# Substitutions at the interface of a minibinder with a DUF4907 protein

The target was a DUF4907 domain-containing protein from Bacteroidaceae, possibly a single domain of it. The site comprised a strand, a short loop and a longer loop running into a helix.

Target sequence: MKQTHQASTGILLLMSLCLCFCTGRKMQDRQQLFTCSPFPTAQGYGYVILQGSDTLIYQPFIPAIGGRRTFPTETQAKNTGQLVVQKLSEGKSPTLTREEVQNCLNKNSH

Starting 74-residue minibinder: MSEEELEEYEESFKEQFKDLEKKPNLKDDTELNVPLIKKNGKSFALPVDITYKEMKEIMKSGKAKEFILKAAAQ

Co-folded model of the target and the binder:
Amino acid sequence: MKQTHQASTGILLLMSLCLCFCTGRKMQDRQQLFTCSPFPTAQGYGYVILQGSDTLIYQPFIPAIGGRRTFPTETQAKNTGQLVVQKLSEGKSPTLTREEVQNCLNKNSH
Amino acid sequence: MSEEELEEYEESFKEQFKDLEKKPNLKDDTELNVPLIKKNGKSFALPVDITYKEMKEIMKSGKAKEFILKAAAQ
């Protein structure tokens, strides 16, 4: 019975090291994947932010500007929603200021 | 709205306010869209349009839950 304890100790240490390496490569959850889908409304466009397949934010009107106005173009809605996606993907607050929204609207105006 | 949901929205409100306080040039009359997100639920965010001044007043008064209930009722 002399070798049983030494062999068991060595095997346990090796298995522990393997588990550390394997578990150190944690798979990222699909719940971290954010996307933006613009959609048409009766008078313009809005956007939806998805987390995986789940709807996270439903935004039919231009955010922060007031007056319940819709985006005039699909591109403006998409670019504004993509800013929200960028913030969420970086682990930041999804809060938008009026200035940020206006910049998104102006980037697409030619 | 359950008390658990209300507490989750309040936590989101406070966390987003803390992030805004880090911005050095944010004026009181700045208009914001604040999507309140429940971390433990799979429900839609509660998006609110609010000024920075109004957020500060709510934080000082401790009435975030009351504000969230009003916003959700609209």
């Amino acid at each position: 019975m002399k070798q049983t304890h030494q062999a068991s100790t060595g095997i346990l240490l090796l298995m522990s090291l393997c588990l550390c390496f394997c578990t150190g490569r944690k798979m990222q959850d699909r719940q971290q994947l954010f996307t933006c889908s613009p959609f048409p409304t009766a008078q313009g466009y809005g956007y939806v932010i998805l987390q995986g397949s789940d709807t996270l934010i439903y935004q039919p009107f231009i955010p922060a500007i007031g007056g319940r106005r819709t985006f005039p173009t699909e591109t403006q809605a998409k670019n504004t929603g993509q800013l929200v996606v960028q913030k969420l993907s970086e682990g930041k607050s999804p809060t938008l200021t009026r200035e940020e929204v206006q910049n998104c609207l102006n980037k697409n105006s030619h | 709205m359950s008390e658990e949901e209300l507490e989750e929205y309040e936590e989101s409100f406070k966390e987003q306010f803390k992030d805004l306080e880090k911005k050095p040039n944010l004026k009181d009359d700045t208009e914001l869209n604040v999507p309140l997100i429940k971390k433990n639920g799979k429900s839609f965010a509660l998006p609110v349009d609010i000024t920075y001044k109004e957020m500060k007043e709510i934080m000082k008064s401790g009435k975030a839950k009351e504000f969230i209930l009003k916003a959700a009722a609209q």

The binder's first strand made backbone hydrogen bonds with target Leu96 and Arg98, while its first helix lay against target Ser93 to Thr95. A binder loop met target Thr55 and Leu56, and the second strand reached target Ala64.

All structures and outcomes were computed, by assessing predicted complexes at their interface, and none was measured. Each mutant carried substitutions in the binder and was compared with the working design, the best obtained up to that point.

## The first strand and the preceding loop and helix

The mutant with p.Leu26Ala and p.Leu32Phe was a much poorer predicted binder. Loop position 26 lost its faint contact with target Thr97, while phenylalanine lay against target Thr95 and Thr97 as the strand leucine had. Binder Gln16 and Thr30 lost contacts and Asn33 and Asp49 gained others, suggesting a shifted fit that could not be assigned to either substitution.

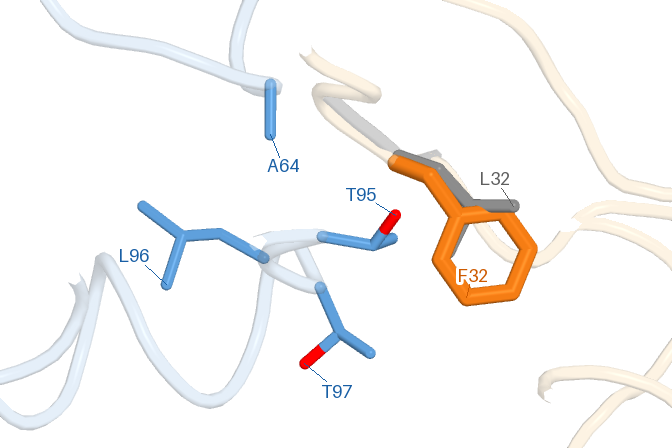
Binder p.Leu32Phe beside target Thr95 and Thr97, with the old side chain gray, the new one orange and target residues blue. Only one of the repeated predictions is pictured each time, with dashes for its possible hydrogen bonds; the text goes by what most predictions agree on, which may be fewer bonds.

Combining p.Leu32Ile with p.Asn33Leu also gave a much poorer predicted binder. Asn33 had rested on target Pro63 and Ala64 and paired its backbone with target Leu96. With both strand neighbors changed, the binder could not be placed reliably, leaving the new contacts unknown.

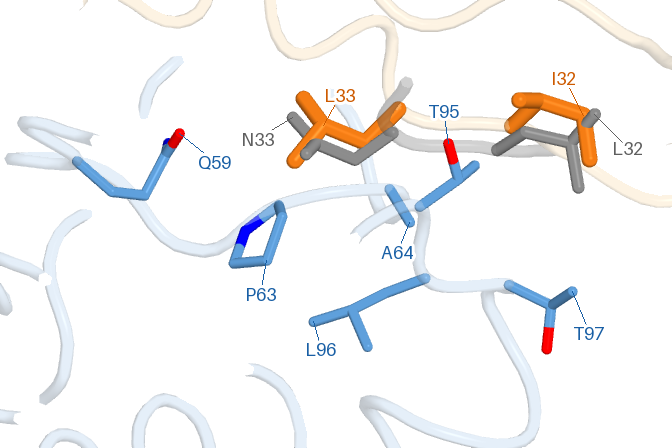
Binder p.Leu32Ile and p.Asn33Leu with target Pro63, Ala64 and Thr95 to Thr97.

With p.Leu26Glu and p.Leu32Met, the design was a poorer predicted binder. Glutamate still grazed target Thr97, and methionine covered both target threonines. However, binder Gln16 left target Pro94 and binder Leu20 left target Thr95, so the helix may have been less well seated.

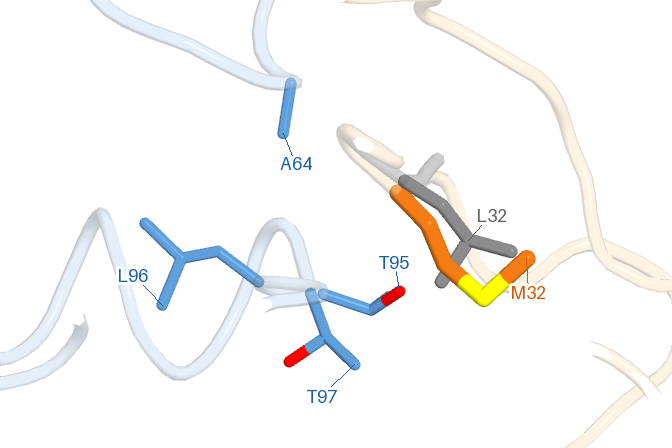
Binder p.Leu32Met near target Thr95, Leu96 and Thr97.

A poorer predicted binder also resulted from p.Leu26Gln with p.Val34Ala. Glutamine made no lasting target contact, and alanine, like valine, only brushed target Thr95. Binder Gln16 lost its hydrogen bond to target Ser93. Both substitutions removed hydrophobic bulk that may have supported the binder's own fold.

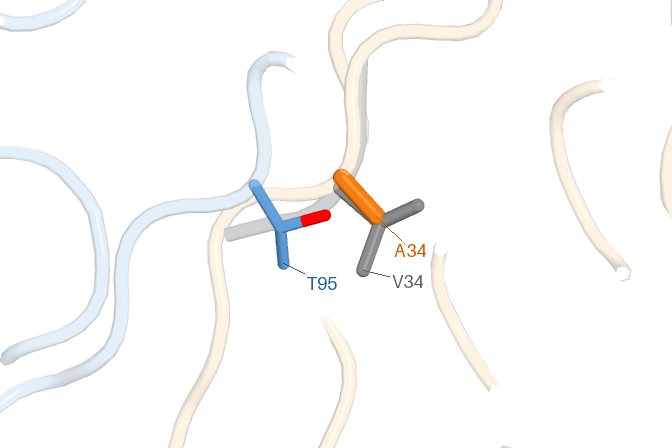
Binder p.Val34Ala next to target Thr95.

The helix mutant p.Gln16Asn was a comparable predicted binder and was not adopted. The shorter amide kept the hydrogen bonds to target Ser93 and Thr95 but gave up the packing against target Ser93 and Pro94. That packing therefore appeared dispensable.

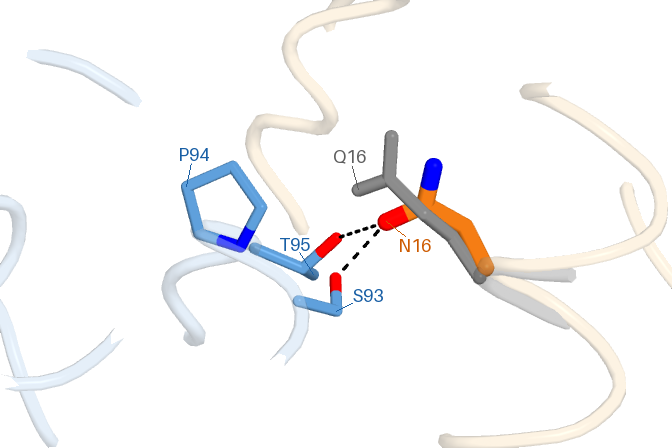
Binder p.Gln16Asn with target Ser93, Pro94 and Thr95.

Together, p.Leu26Ser and p.Glu31Tyr produced a much poorer predicted binder. Tyrosine kept the strand's backbone bond with target Arg98 and spread across target Ala64, Ile65 and Gly66, but could not form glutamate's salt bridge to Arg98. Serine lost the light touch on target Thr97. The broader contact did not help this pair, although either substitution could have caused the decline.

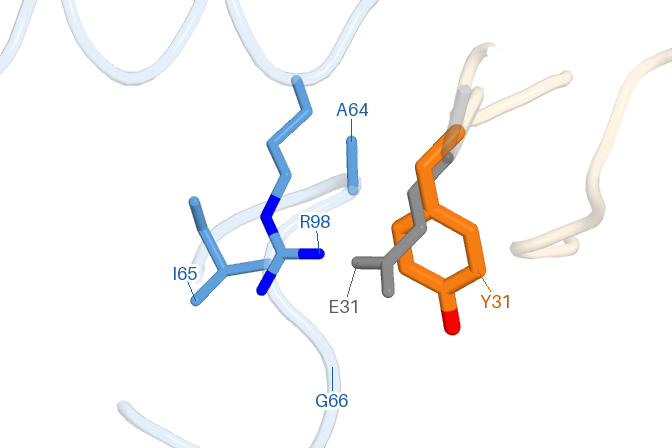
Binder p.Glu31Tyr with target Ala64, Ile65, Gly66 and Arg98.

The loop substitution p.Lys23Arg left the design an essentially unchanged predicted binder and was set aside. Lysine had made no consistent target contact. Arginine formed a salt bridge with target Glu100 but also approached the positive target Lys87, so attraction and repulsion may have canceled.

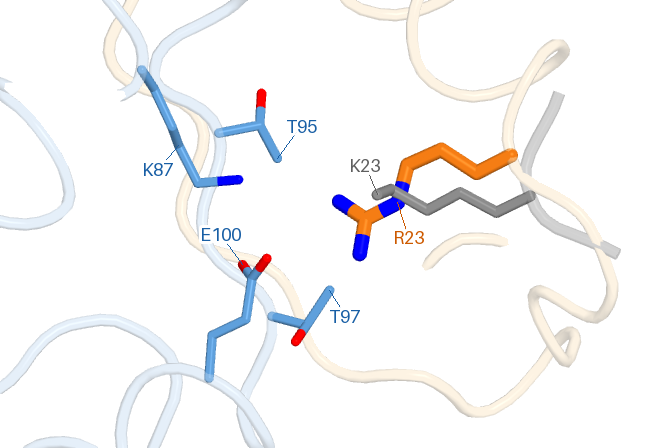
Binder p.Lys23Arg with target Lys87, Thr95, Thr97 and Glu100.

The p.Glu31Pro mutant was a poorer predicted binder. Proline retained the backbone bond and packing with target Arg98, without the salt bridge. Binder Asp19 gained hydrogen bonds to target Ser93, but binder Gln16 lost its bond there and binder Leu32 slipped off target Thr95. The rigid ring may have distorted the strand.

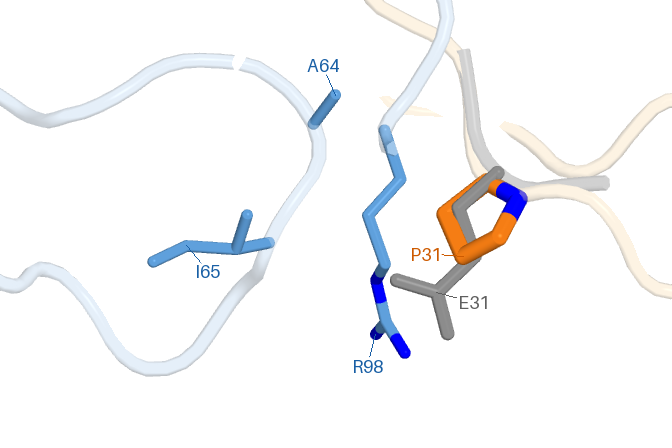
Binder p.Glu31Pro with target Ala64, Ile65 and Arg98.

On its own, p.Leu32Glu made a much poorer predicted binder, for which no dependable binding arrangement emerged. Leucine had covered target Thr95 and Thr97, whose methyl groups offer a partly nonpolar surface. Burying a carboxylate there would probably carry a high desolvation cost.

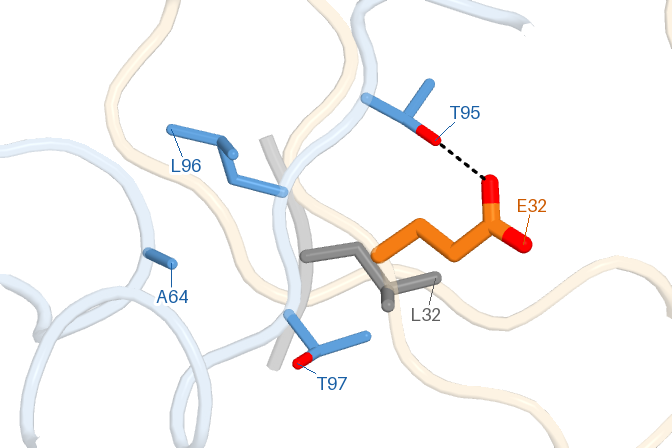
Binder p.Leu32Glu near target Thr95 and Thr97.

## The two strands and their neighbors

In the second strand, p.Asp49Ala yielded a poorer predicted binder. Aspartate had hydrogen-bonded to the backbone of target Ala64, whereas alanine made no persistent contact. The short polar side chain may have helped position this edge of the interface.

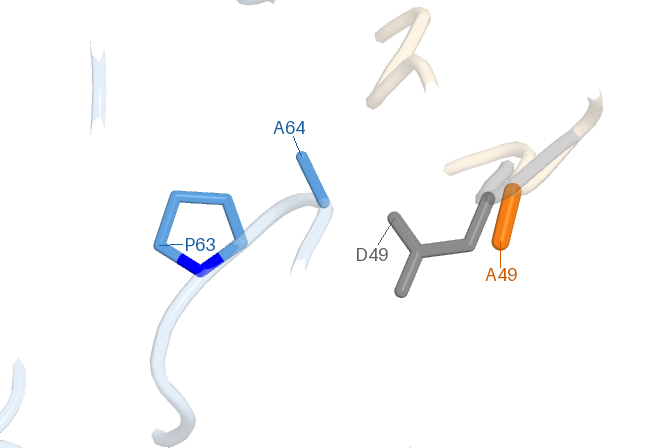
Binder p.Asp49Ala opposite target Pro63 and Ala64.

The p.Asp49Pro mutant was a much poorer predicted binder. It lost the same hydrogen bond, although binder Ile37 newly reached target Pro94. Proline lacks a backbone NH and restricts the chain, so the larger penalty plausibly reflected strain in the binder's strand.

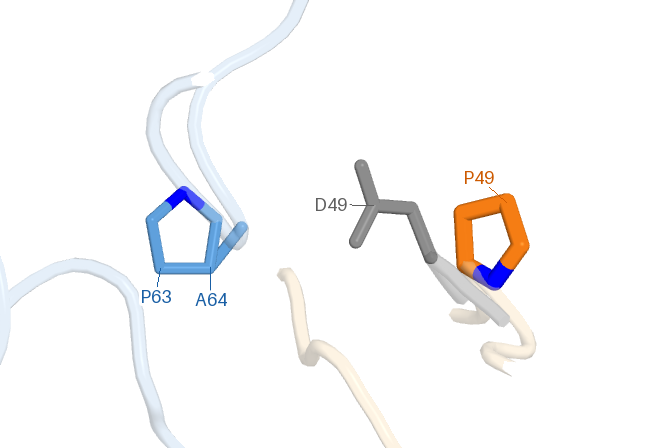
Binder p.Asp49Pro opposite target Pro63 and Ala64.

Pairing p.Leu32Gln with p.Lys42Ile gave a much poorer predicted binder, whose position on the target was uncertain. Loop residue Lys42 had only skimmed target Asp54, while Leu32 had lain firmly against the target threonines. The result echoed that of glutamate at position 32, though a contribution from isoleucine was not excluded.

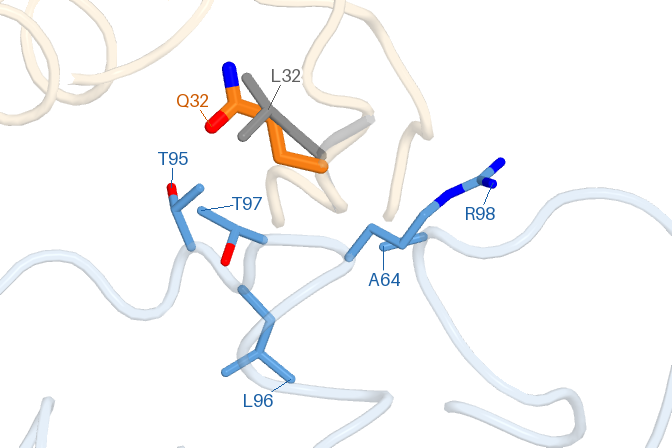
Binder p.Leu32Gln with target Ala64 and Thr95 to Arg98.

The mutant carrying p.Gln16Val and p.Asp49Met was likewise a much poorer predicted binder. Valine could not reproduce glutamine's hydrogen bonds to target Ser93 and Thr95, and methionine replaced the bond to target Ala64 with simple packing. Binder Asp19 and Leu20 also lost their contacts. Nonpolar side chains seemed inadequate at one or both positions.

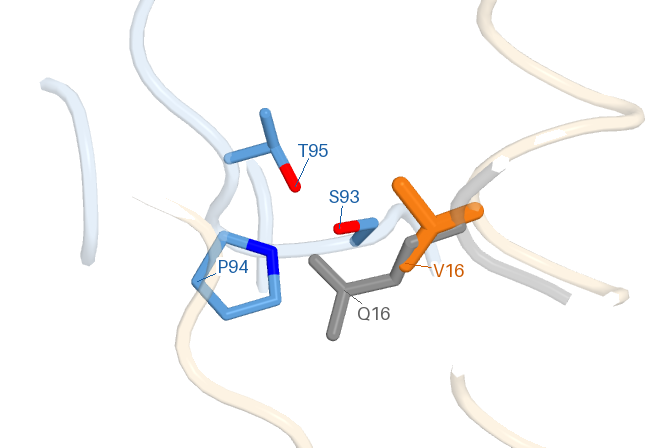
Binder p.Gln16Val with target Ser93, Pro94 and Thr95.

Introducing p.Leu32Tyr alone created a much poorer predicted binder. Tyrosine still met target Thr95 and Thr97, but binder Leu20 and Thr30 lost their respective contacts with those residues. The ring was probably too bulky for the space it shared with them.

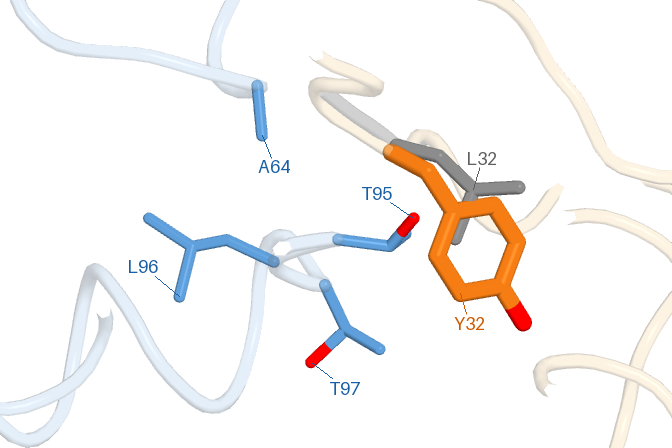
Binder p.Leu32Tyr near target Thr95, Leu96 and Thr97.

With p.Asp19Asn and p.Pro35Leu, the mutant was a poorer predicted binder. Leucine preserved proline's contacts with target Ile57 and Pro94, but asparagine had only marginal contact with target Ser93, against which aspartate had rested. Binder Gln16 and Leu20 lost packing as well, suggesting that one or both substitutions loosened the helix.

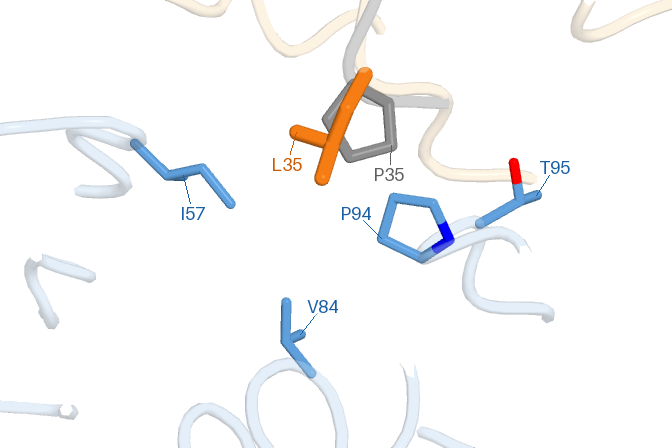
Binder p.Pro35Leu with target Ile57, Val84, Pro94 and Thr95.

The combination of p.Asn33Gln and p.Asp49Gln was a much poorer predicted binder. Gln33 kept asparagine's contacts and added a hydrogen bond to target Gln59, while Gln49 still bonded to the backbone of target Ala64. These contacts did not explain the decline.

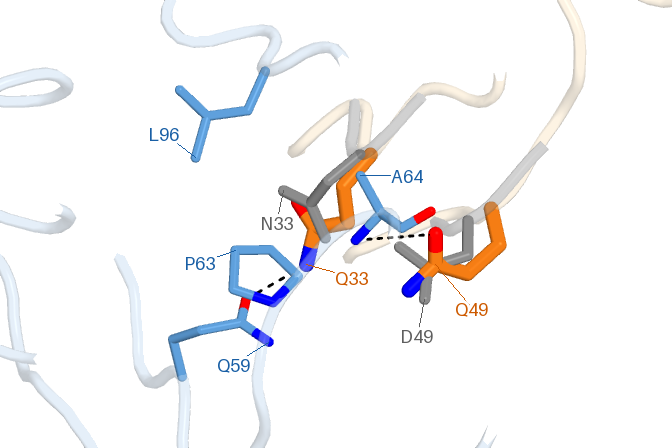
Binder p.Asn33Gln and p.Asp49Gln with target Gln59, Pro63, Ala64 and Leu96.

The second-strand mutant p.Pro47Met was a better predicted binder and became the working design. Proline had only grazed target Tyr58 and Gln59, whereas methionine settled against target Ile57. Binder Asp19 also gained a hydrogen bond to the backbone of target Ser93. The flexible, nonpolar side chain probably suited the isoleucine, and removing proline may also have relaxed the strand.

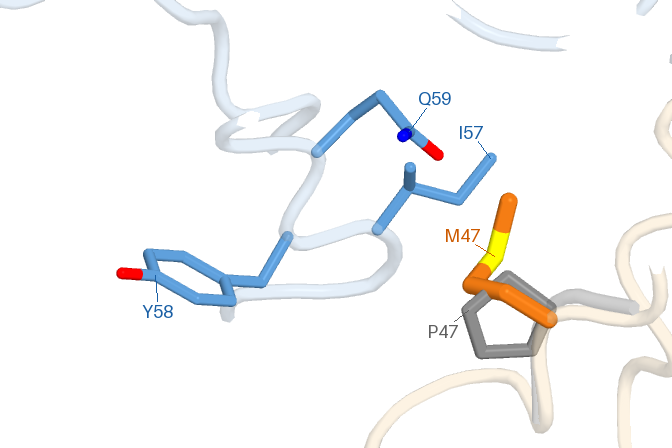
Binder p.Pro47Met with target Ile57, Tyr58 and Gln59.

## The region around target Arg98 and Glu100

Adding p.Lys23Arg and p.Glu31Val to the Met47 design gave a better predicted binder, and both were carried forward. Arginine remained near target Lys87, as lysine was in this background, but added a salt bridge to target Glu100 and hydrogen bonds to the backbone of target Ser93 and Thr95. Valine gave up the salt bridge to target Arg98, kept the backbone bond and packing there, and reached target Ala64. Arginine had earlier been neutral in a different background and valine was never tested alone, so the gain could not be apportioned.

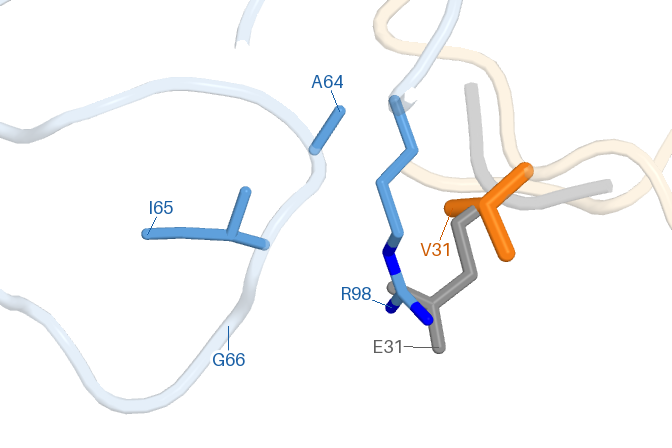
Binder p.Glu31Val with target Ala64, Ile65, Gly66 and Arg98.

In that working design, p.Arg23Tyr produced a much poorer predicted binder. Tyrosine merely brushed target Lys87 and lost arginine's salt bridge and backbone hydrogen bonds. Binder Asp49 regained its bond to target Ala64, which had lapsed in the working design, without compensating. Arginine's reach and polar contacts apparently outweighed the nearby like charge in this setting.

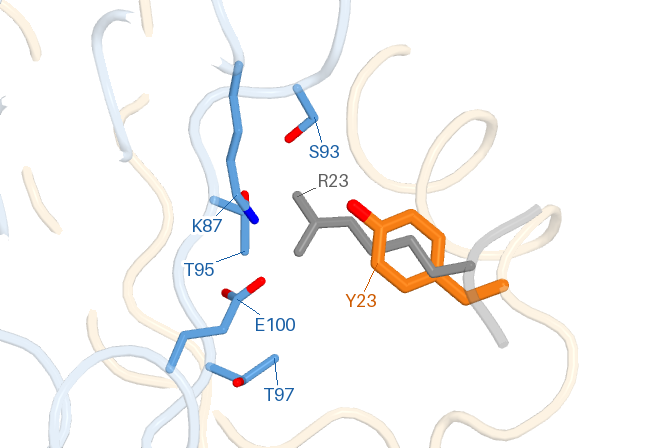
Binder p.Arg23Tyr with target Lys87, Ser93, Thr95, Thr97 and Glu100.

## The interface as a whole

The best design carried p.Lys23Arg, p.Glu31Val and p.Pro47Met. It was a much better predicted binder than the starting design, and its interface was modelled with confidence.

Final sequence: MSEEELEEYEESFKEQFKDLEKRPNLKDDTVLNVPLIKKNGKSFALMVDITYKEMKEIMKSGKAKEFILKAAAQ

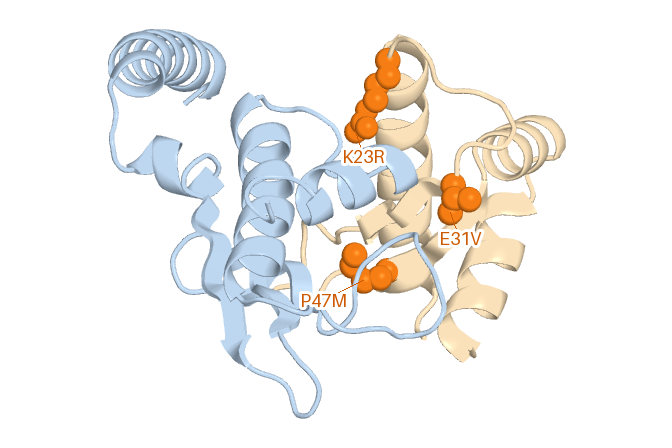
The final complex, with the target pale blue, the binder pale orange and side chains that differ from the start as orange spheres.

The predictions favored a binder whose backbone paired with target Arg98, Leu96 and Leu56 through positions 31, 33 and 45. Along the first strand, they favored leucine at 32 over the target threonines and, alongside Arg23, a compact valine at 31. Methionine at 47 suited target Ile57, which binder Pro35 also contacted. The Ser93 to Thr95 stretch of the target was best served by an amide at binder position 16, supported by Asp19 and Leu20, and by an arginine at 23 that also reached target Glu100.

The predictions disfavored a negative charge or a bulky tyrosine at binder position 32, proline at 31 or 49, and tyrosine at 23. Aspartate remained preferable at 49, although its hydrogen bond was absent from the final model. Every mutant lacking binder Leu26 was a poorer predicted binder, but each carried a second substitution, so keeping that leucine was only tentatively supported.